Target, the large ribosomal subunit protein bL9 from Pseudomonadota: MQIILLERIEKLGTIGDEVTVKDGYARNYLLPNKKALRANDANRKIFEANRARIEAENAARREEAQSEASNVDGKEVVLIRAASNAGHLYGSVSVRDITDGLVAQGCKVSKAMIVLERPIKTIGVFDVRVALHPEVAVTVKANVARSPDEAELQSKGVNVIDAMFETETGGFTEAYDPNAEPGEIPADLLEEGTAEAEA

Starting binder, an 80-residue minibinder: SEYADMLADKMEEDLTPEEIDAPYNEWFNKLSGRADELFTPDSSDEEFAEYMEIVKEMSMLHFQREQWMDAYEAEQEANQ

The two are predicted to dock like this:
């Protein structure tokens, strides 16, 4: 299928290029998402009437997303929530909570930009992806704690669940992995402790 | 981005792919139809601005669905 590109697509072309692609790629992705037009005389007229606008808008939106990415990347949202001694929240942390925390820090984000597949149900520091544009994504931290002091400890990499259950003999703080993905827990500690959770 | 925000809310529910796809397809098709009305050789500046906002929202809807589906599939594989 021959198409007219409405945006730059890596390995394929730039705005206004007429290219041939597999029919499935055009019908299931490019055309439905308005990333291209079918290459016919009517669509060439629509494109040429709007070429300057399309070029200017695409450049402006990408630049805006990249500029905002510099502002958002590495931000931390501190969320104080009631939780059990095992670190289970009585509620959860949602996309809305993270969005509101970022907006309060002057970030230009919406709920749609937050990649959070499941609500956070435990205390901890979680890496959350923020997609400012489909091609521009950054990472923020959701620091969910029972108090501001606990949040500060978690920001420094201290496992506050293990620290609370240990008499500071130093055994379990190494089980905390600040690089762990949400929901991934070292075998010696799940967020609630397997022995306690099984009870 | 109204529909993208509503889809993000639904993705926090414990839903199946079919339950996510129903609102996704409804909202995407509505946006697609409106975009086709606005993108003409004679589009005003206001019409073109609305078109571009709609295309942005459609792109975010598609991205969210793709991300959600990838996470759902990974979870299903981990739970077998």
């Amino acid at each position: 299928m021959q198409i007219i590109l409405l945006e730059r697509i890596e390995k394929l072309g730039t705005i206004g290029d007429e290219v041939t692609v597999k029919d499935g790629y055009a019908r299931n992705y490019l055309l439905p998402n308005k990333k291209a037009l079918r290459a016919n005389d009517a669509n060439r007229k629509i494109f040429e009437a709007n070429r300057a606008r399309i070029e200017a808008e695409n450049a402006a939106r990408r630049e805006e997303a990249q500029s905002e990415a510099s502002n958002v990347d590495g931000k931390e949202v501190v969320l104080i929530r009631a939780a059990s001694n095992a670190g289970h929240l009585y509620g959860s942390v949602s996309v809305r909570d993270i969005t509101d925390g970022l907006v309060a820090q002057g970030c230009k984000v919406s709920k749609a930009m937050i990649v959070l597949e499941r609500p956070i149900k435990t205390i901890g520091v979680f890496d959350v992806r923020v997609a400012l544009h489909p091609e521009v994504a950054v990472t923020v931290k959701a620091n969910v704690a029972r108090s501001p002091d606990e949040a500060e400890l978690q920001s420094k990499g201290v496992n506050v669940i293990d620290a609370m259950f240990e008499t500071e003999t130093g055994g379990f703080t190494e089980a905390y992995d600040p690089n762990a993905e949400p929901g991934e827990i070292p075998a010696d500690l799940l967020e609630e402790g397997t022995a306690e959770a099984e009870a | 981005s109204e529909y993208a925000d509503m889809l993000a809310d639904k993705m926090e529910e414990d839903l199946t792919p079919e339950e996510i796809d129903a609102p996704y397809n409804e909202w995407f098709n509505k946006l697609s139809g409106r975009a086709d009305e606005l993108f003409t050789p004679d589009s005003s500046d206001e019409e073109f601005a609305e078109y571009m906002e709609i295309v942005k929202e459609m792109s975010m809807l598609h991205f969210q669905r793709e991300q959600w589906m990838d996470a759902y599939e990974a979870e299903q594989e981990a739970n077998q």

The site spans two regions of the target. Binder helix 2, the following loop and early helix 3 meet target residues between Y29 and R61. Binder helix 1 and late helix 3 meet target residues between S94 and P134. All structures and outcomes here are computed rather than measured, with each effect inferred by comparing predicted interfaces.

Each round makes swaps in the best binder so far, called the reference. Swaps carry forward only when a round sets a new reference.

## Round 1

Q: Binder S1 grazes target S110 and A112, D5 contacts target K111 and A112, and F48 rests against target N50, R53 and I54. Does S1N/D5E/F48Q improve predicted binding over the starting design?

A: No, predicted binding declines sharply, and the binder has no reliable placement. Losing the aromatic packing at position 48 is a plausible cause, but the swaps cannot be separated.

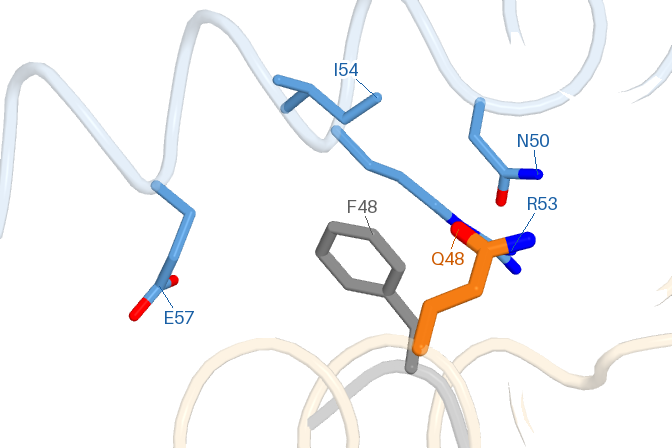
F48Q overlaid on the earlier pose, with the old side chain gray, the new one orange and target N50, R53, I54 and E57 blue. Dashes in these pictures mark polar contacts in a single prediction; a bond that most other predictions lack is treated as absent in the text.

## Round 2

Q: Binder E12 touches target S94 and V95, hydrogen-bonding to the latter's backbone. Binder P41 meets target I46, and S59 brushes target K35 and P134. Does E12M/P41A/S59D hurt predicted binding?

A: No, it is predicted to help, and this becomes the reference. M12 extends its packing to target L116, R118 and P119, A41 still meets target I46, and D59 forms salt bridges with target K35 and R61. Binder E53 loses its bridge to target R61, while K56 gains one to target E57. Broader nonpolar packing and better charge pairing may both contribute.

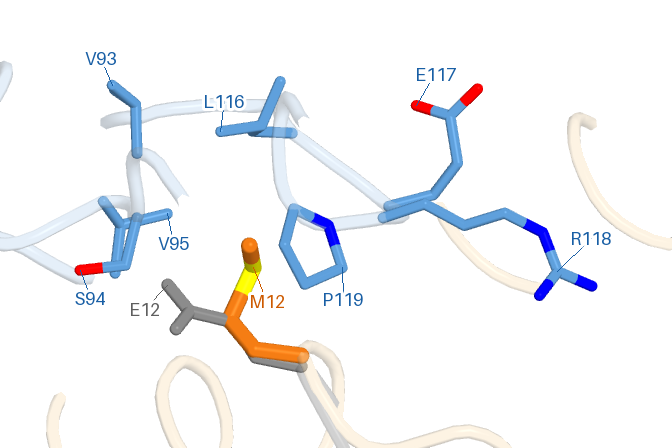
E12M beside target S94, V95, L116, R118 and P119.

## Round 3

Q: Binder D45 and E75 form salt bridges with target R53 and R118, respectively, and F63 lies against target V115, A131 and P134. Suppose D45N/F63Y/E75G is present: is the predicted binder poorer?

A: Yes, a poorer one is predicted. N45 hydrogen-bonds to target R53, Y63 keeps target A131 and hydrogen-bonds to target R129, and G75 has no lasting contact. The new bonds probably fail to repay the lost charge pairs and packing.

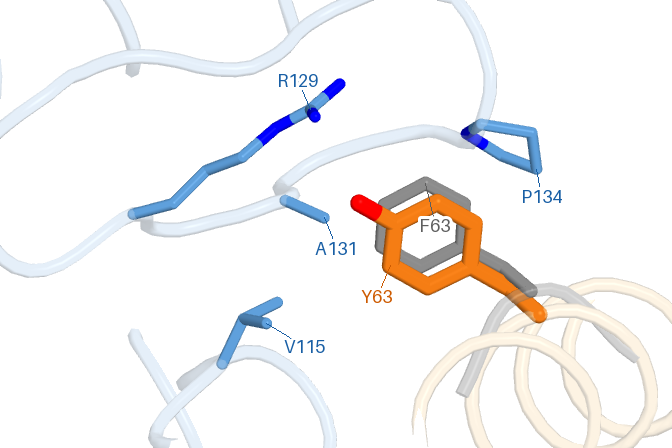
F63Y with target V115, R129, A131 and P134.

## Round 4

Q: Binder D5 leans on target K111 and hydrogen-bonds to the target A112 backbone, while loop residue D42 has no steady partner. Does predicted binding survive D5E/D42N intact?

A: No, it weakens in the model. Neither new residue holds a contact, and binder M12 leaves target S94, V95 and L116. This suggests a loosened helix 1, though neither swap can be singled out.

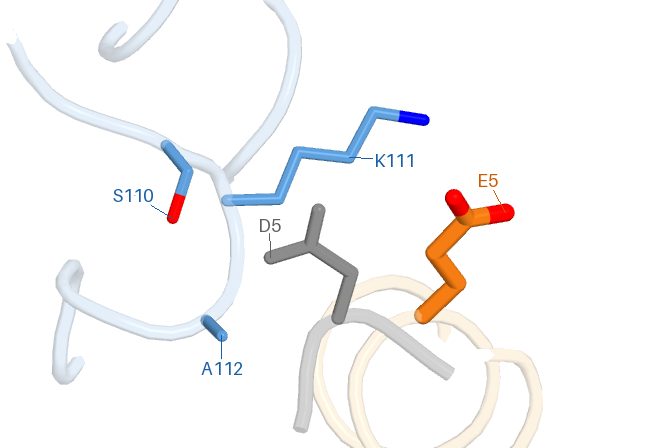
D5E near target S110, K111 and A112.

## Round 5

Q: In binder helix 3, H62 touches target Y29, and Q64 both touches target A112 and hydrogen-bonds to its backbone. Does H62S/Q64M improve on the reference?

A: No, predicted binding is on a par, so the reference stays. S62 hydrogen-bonds to target N33, and M64 remains against target A112 without the backbone bond. Either the lost contacts matter little or the new ones offset them.

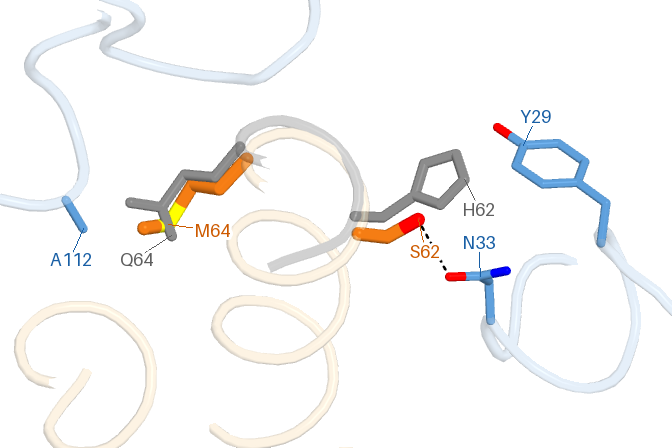
H62S/Q64M with target Y29, N33 and A112.

## Round 6

Q: Binder A4 just reaches target A112, and V55 in helix 3 sits against target K34. Does A4K/V55A hurt predicted binding?

A: Yes, predicted binding suffers greatly. K4 finds no stable partner, A55 hardly reaches target K34, and binder D5 loses its contacts. Alanine may be too short to cover the target lysine's hydrocarbon stem, and added positive charge may be unwelcome near target K111.

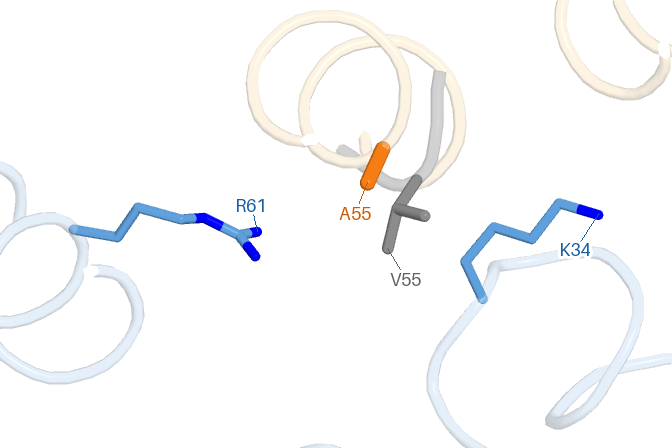
V55A beside target K34 and R61.

## Round 7

Q: Binder D5 contacts target K111 and the A112 backbone, while E75, late in helix 3, pairs with target R118. With D5Y/E75R, would the design be a poorer binder?

A: Yes, it is predicted to be poorer. Y5 lies against target S110 and K111, while R75 touches target R118 and hydrogen-bonds to the target E117 backbone. Turning a salt bridge into a meeting of like charges is one likely cost.

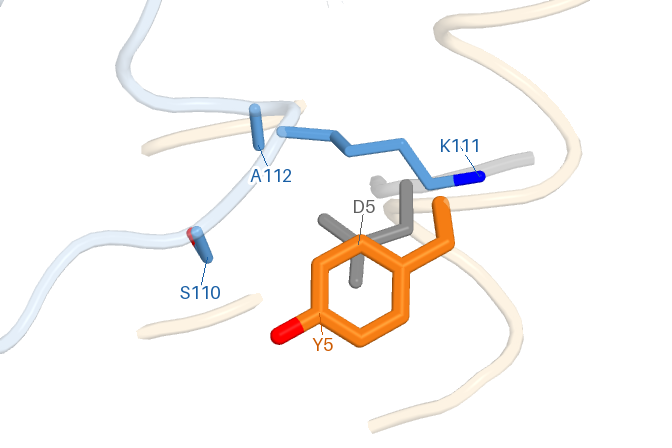
D5Y with target S110, K111 and A112.

## Round 8

Q: Binder A4 grazes target A112, and loop residue F39 nestles among target L6, L37, I46, N50 and I54. Does predicted binding come through A4G/F39W intact?

A: No, it weakens greatly in the model. G4 makes no steady contact, W39 keeps all but target N50, and binder M12 loses target S94 and V95. Tryptophan may fit this hydrophobic patch awkwardly, and glycine may destabilize helix 1.

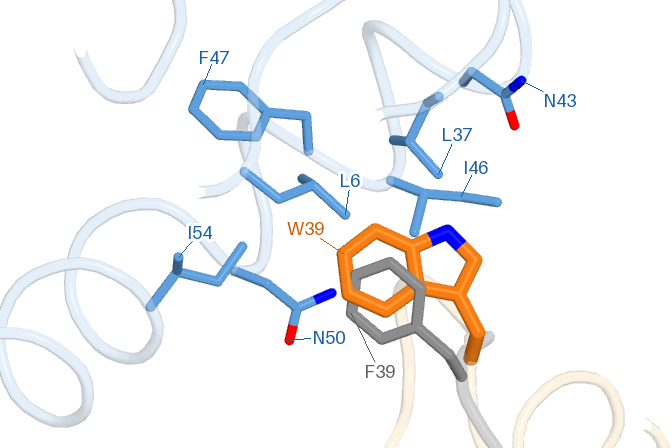
F39W among target L6, L37, I46, N50 and I54.

## Round 9

Q: Binder M12 covers the patch around target V95 and L116, the S43 backbone hydrogen-bonds to target R53, and M58 touches target K34. Does M12D/S43Y/M58Y improve on the reference?

A: No, predicted binding falls steeply, and no dependable pose emerges. Placing a short, charged aspartate on a partly nonpolar patch could be costly, as could either bulky tyrosine.

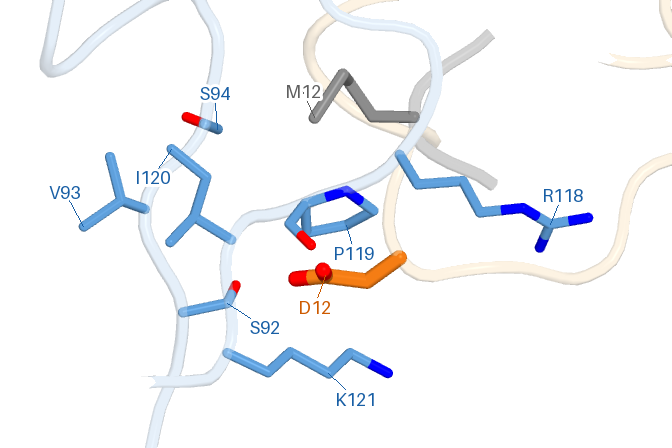
M12D overlaid on the earlier pose, near target S92, V93, S94, R118 and P119.

## Round 10

Q: Along binder helix 3, F48 rests on target R53 and I54, and A71 on target E117. Does F48A/A71L harm predicted binding?

A: Yes, modelled binding suffers badly. The binder shifts, A48 retains only target R53, L71 meets target L116, and binder D5 and D9 release target K111. Together with round 1, this suggests that the F48 ring is an anchor, although neither round changes it alone.

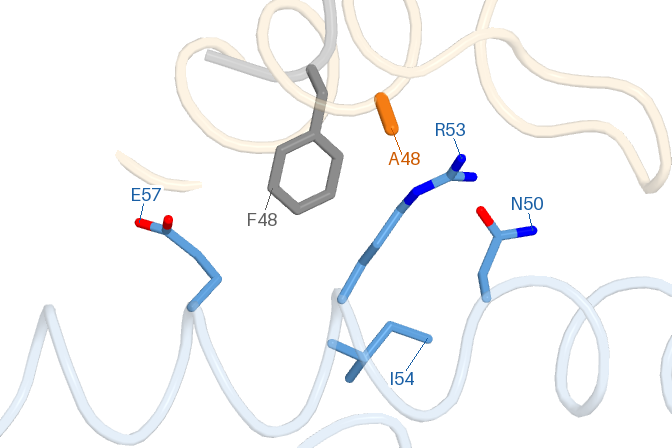
F48A with target N50, R53, I54 and E57.

## Round 11

Q: Binder A35 brushes target K34, F39 occupies the hydrophobic patch around target L37, and A41 touches target I46. Suppose A35S/F39M/A41I is present: is the predicted binder poorer?

A: Yes, a much poorer one is predicted. S35 still only brushes target K34, M39 loses target L6 and I54, and I41 adds target K45 and A49. The extra contacts apparently cannot replace the fit of phenylalanine.

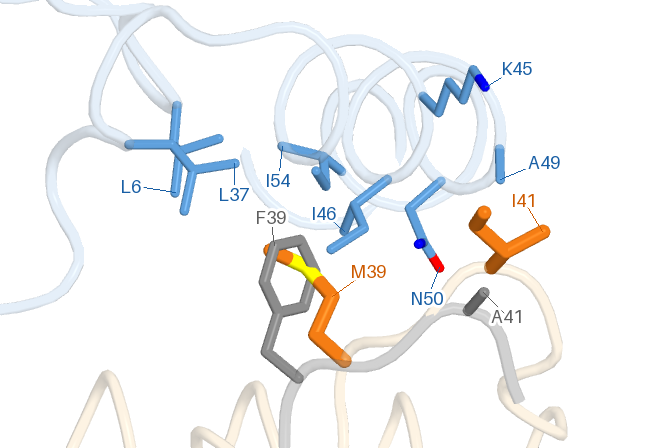
F39M/A41I among target L6, L37, K45, I46, A49 and I54.

## Round 12

Q: Binder F48 contacts target R53 and I54, M58 meets target K34, and M60 meets target M113. Does predicted binding survive F48S/M58V/M60I intact?

A: No, computed binding drops sharply, leaving the pose uncertain. Removing the ring is again a suspect, and beta-branched valine and isoleucine generally suit a helix less well than methionine.

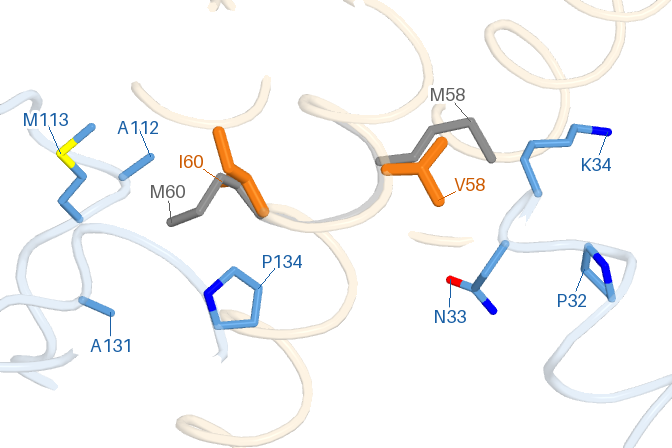
M58V/M60I overlaid on the earlier pose, near target N33, K34, M113 and P134.

## Round 13

Q: Binder A4 lightly touches target A112, and E75 forms a salt bridge with target R118. Compared with the reference, does A4G/E75K improve predicted binding?

A: No, predicted binding declines. G4 still skims target A112, K75 has no stable contact, and binder D5 loses its partners. Charge reversal and a more flexible helix 1 are both plausible causes.

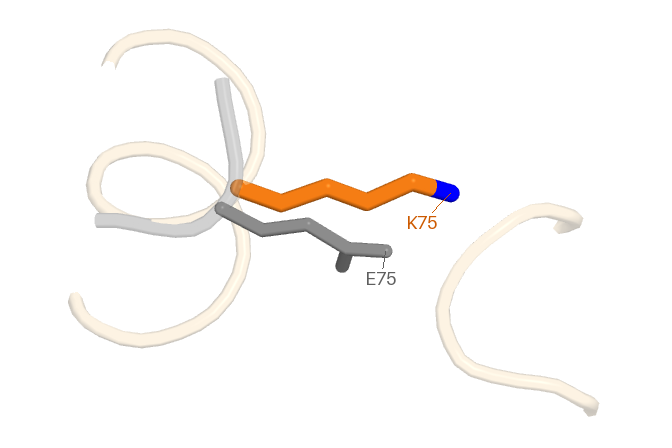
E75K with the old binder overlaid on the new pose and no target residue close enough to draw.

## Round 14

Q: Binder M12 covers the target V95 patch, D36 in helix 2 pairs with target K34, and F63 touches target V115, A131 and P134. Does M12R/D36F/F63Y hurt predicted binding?

A: Yes, a large loss is predicted. R12 only grazes target E117, F36 has no steady partner, and Y63 trades target V115 for a hydrogen bond to target R129. Lost packing and the missing salt bridge probably add up.

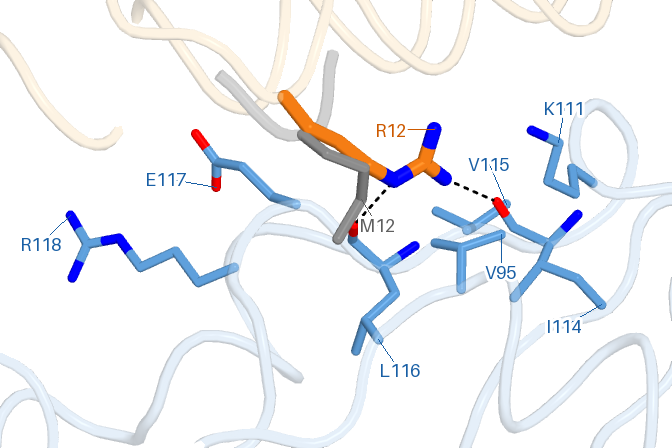
M12R near target V95, L116, E117 and R118.

## Round 15

Q: Binder D9 pairs with target K111, D59 pairs with target K35 and R61, and F63 sits by target V115, A131 and P134. Would D9W/D59W/F63I make a poorer binder?

A: Yes, the model predicts a poorer one. The pose moves, W9 holds no contact, and I63 meets target A112. W59 lies against target N33 and R61, hydrogen-bonding to the former's backbone. Bulk seems a poor substitute for acids facing these basic residues.

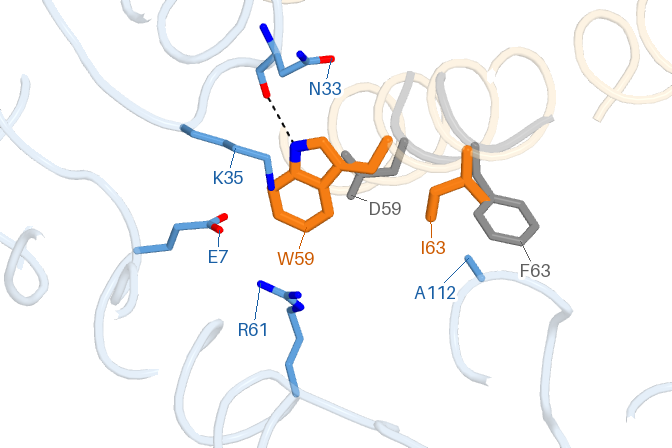
D59W/F63I with the old binder overlaid on the new pose, near target N33, K35, R61 and A112.

## Round 16

Q: Binder A4 skims target A112, D59 bridges target K35 and R61, and M60 rests on target M113. Does predicted binding stay intact with A4N/D59Q/M60F?

A: No, it is predicted to weaken. The binder shifts, N4 and F60 lack steady contacts, and Q59 hydrogen-bonds to the target N33 backbone. Neutral glutamine cannot keep the salt bridges, which may explain part of the decline.

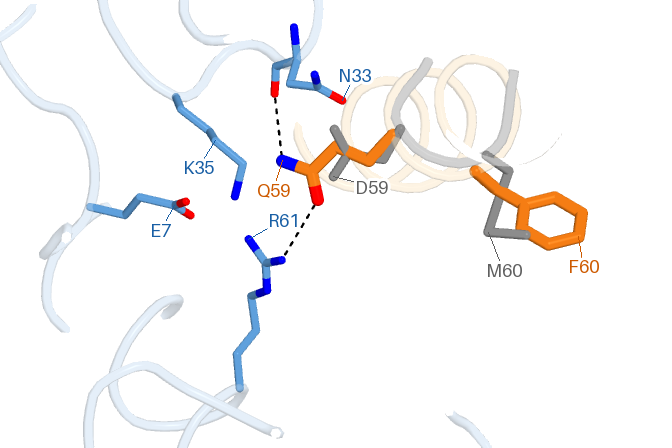
D59Q/M60F with the old binder overlaid on the new pose, near target E7, N33, K35 and R61.

## Round 17

Q: Binder M12 touches target S94, V95, L116, R118 and P119, and S32 in helix 2 hydrogen-bonds to target K34. Does M12W/S32Y improve on the reference?

A: No, predicted binding declines greatly. W12 contacts target E117, R118 and P119 but leaves the rest of the patch. Y32 leans on target P32 and K34 without the hydrogen bond. The large rings may displace helix 1, since binder D9 also loses its bridge to target K111.

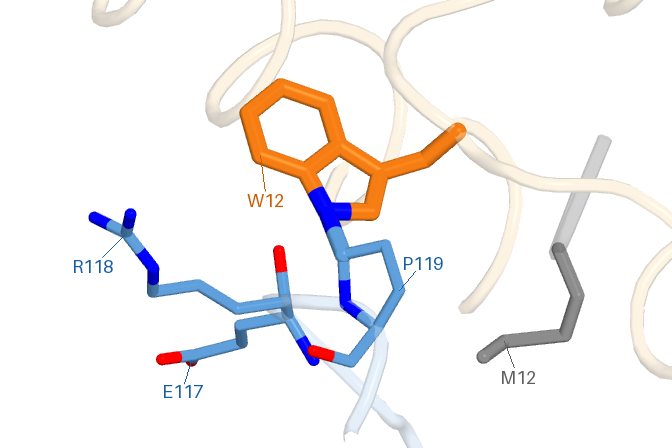
M12W with the old binder overlaid on the new pose, beside target E117, R118 and P119.

## Round 18

Q: Binder D5 touches target K111 and hydrogen-bonds to the target A112 backbone, while M6 has no steady contact. Does D5E/M6E hurt predicted binding?

A: No, it helps in the model, and this becomes the reference. E5 stays against target K111 without the backbone bond, and E6 has no lasting partner, so these contacts do not explain the gain. Because D5E also appears in the poorer designs of rounds 1 and 4, M6E or the combination may be responsible.

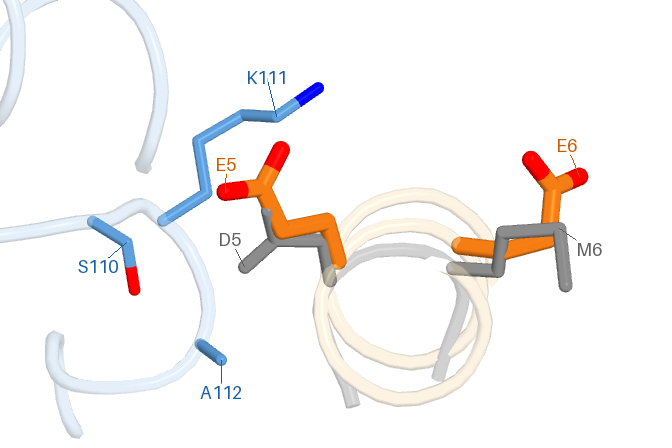
D5E/M6E near target S110, K111 and A112.

## The resulting design

The best design overall comes from round 18: SEYAEELADKMMEDLTPEEIDAPYNEWFNKLSGRADELFTADSSDEEFAEYMEIVKEMDMLHFQREQWMDAYEAEQEANQ

It carries D5E/M6E/E12M/P41A/S59D, has a confidently modelled interface and is predicted to bind far better than the start.

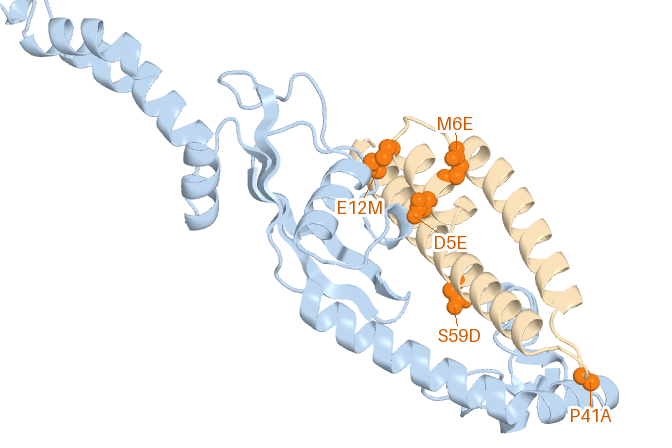
The final complex, with the target pale blue, the binder pale orange and side chains that differ from the start as orange spheres.

## What this target wants

Every round combines swaps, so preferences at single positions are inferences. The predictions favor well-fitted nonpolar anchors: binder F39 among target L6, L37, I46 and I54, binder F48 against target R53 and I54, and flexible binder M12 across target V95, L116 and P119. Binder V55, M60 and F63 appear to add supporting packing.

They also favor acids opposite the target's basic residues: binder D9 at target K111, D36 at target K34, D45 at target R53, D59 at target K35 and R61, and E75 at target R118. Glutamates at binder positions 5 and 6 are favored together, and positions 62 and 64 seem to tolerate some change.

The predictions argue against shrinking binder F48 or V55, replacing F39 even with another hydrophobic residue, putting a charge or a large ring at position 12, and neutralizing or reversing the paired acids.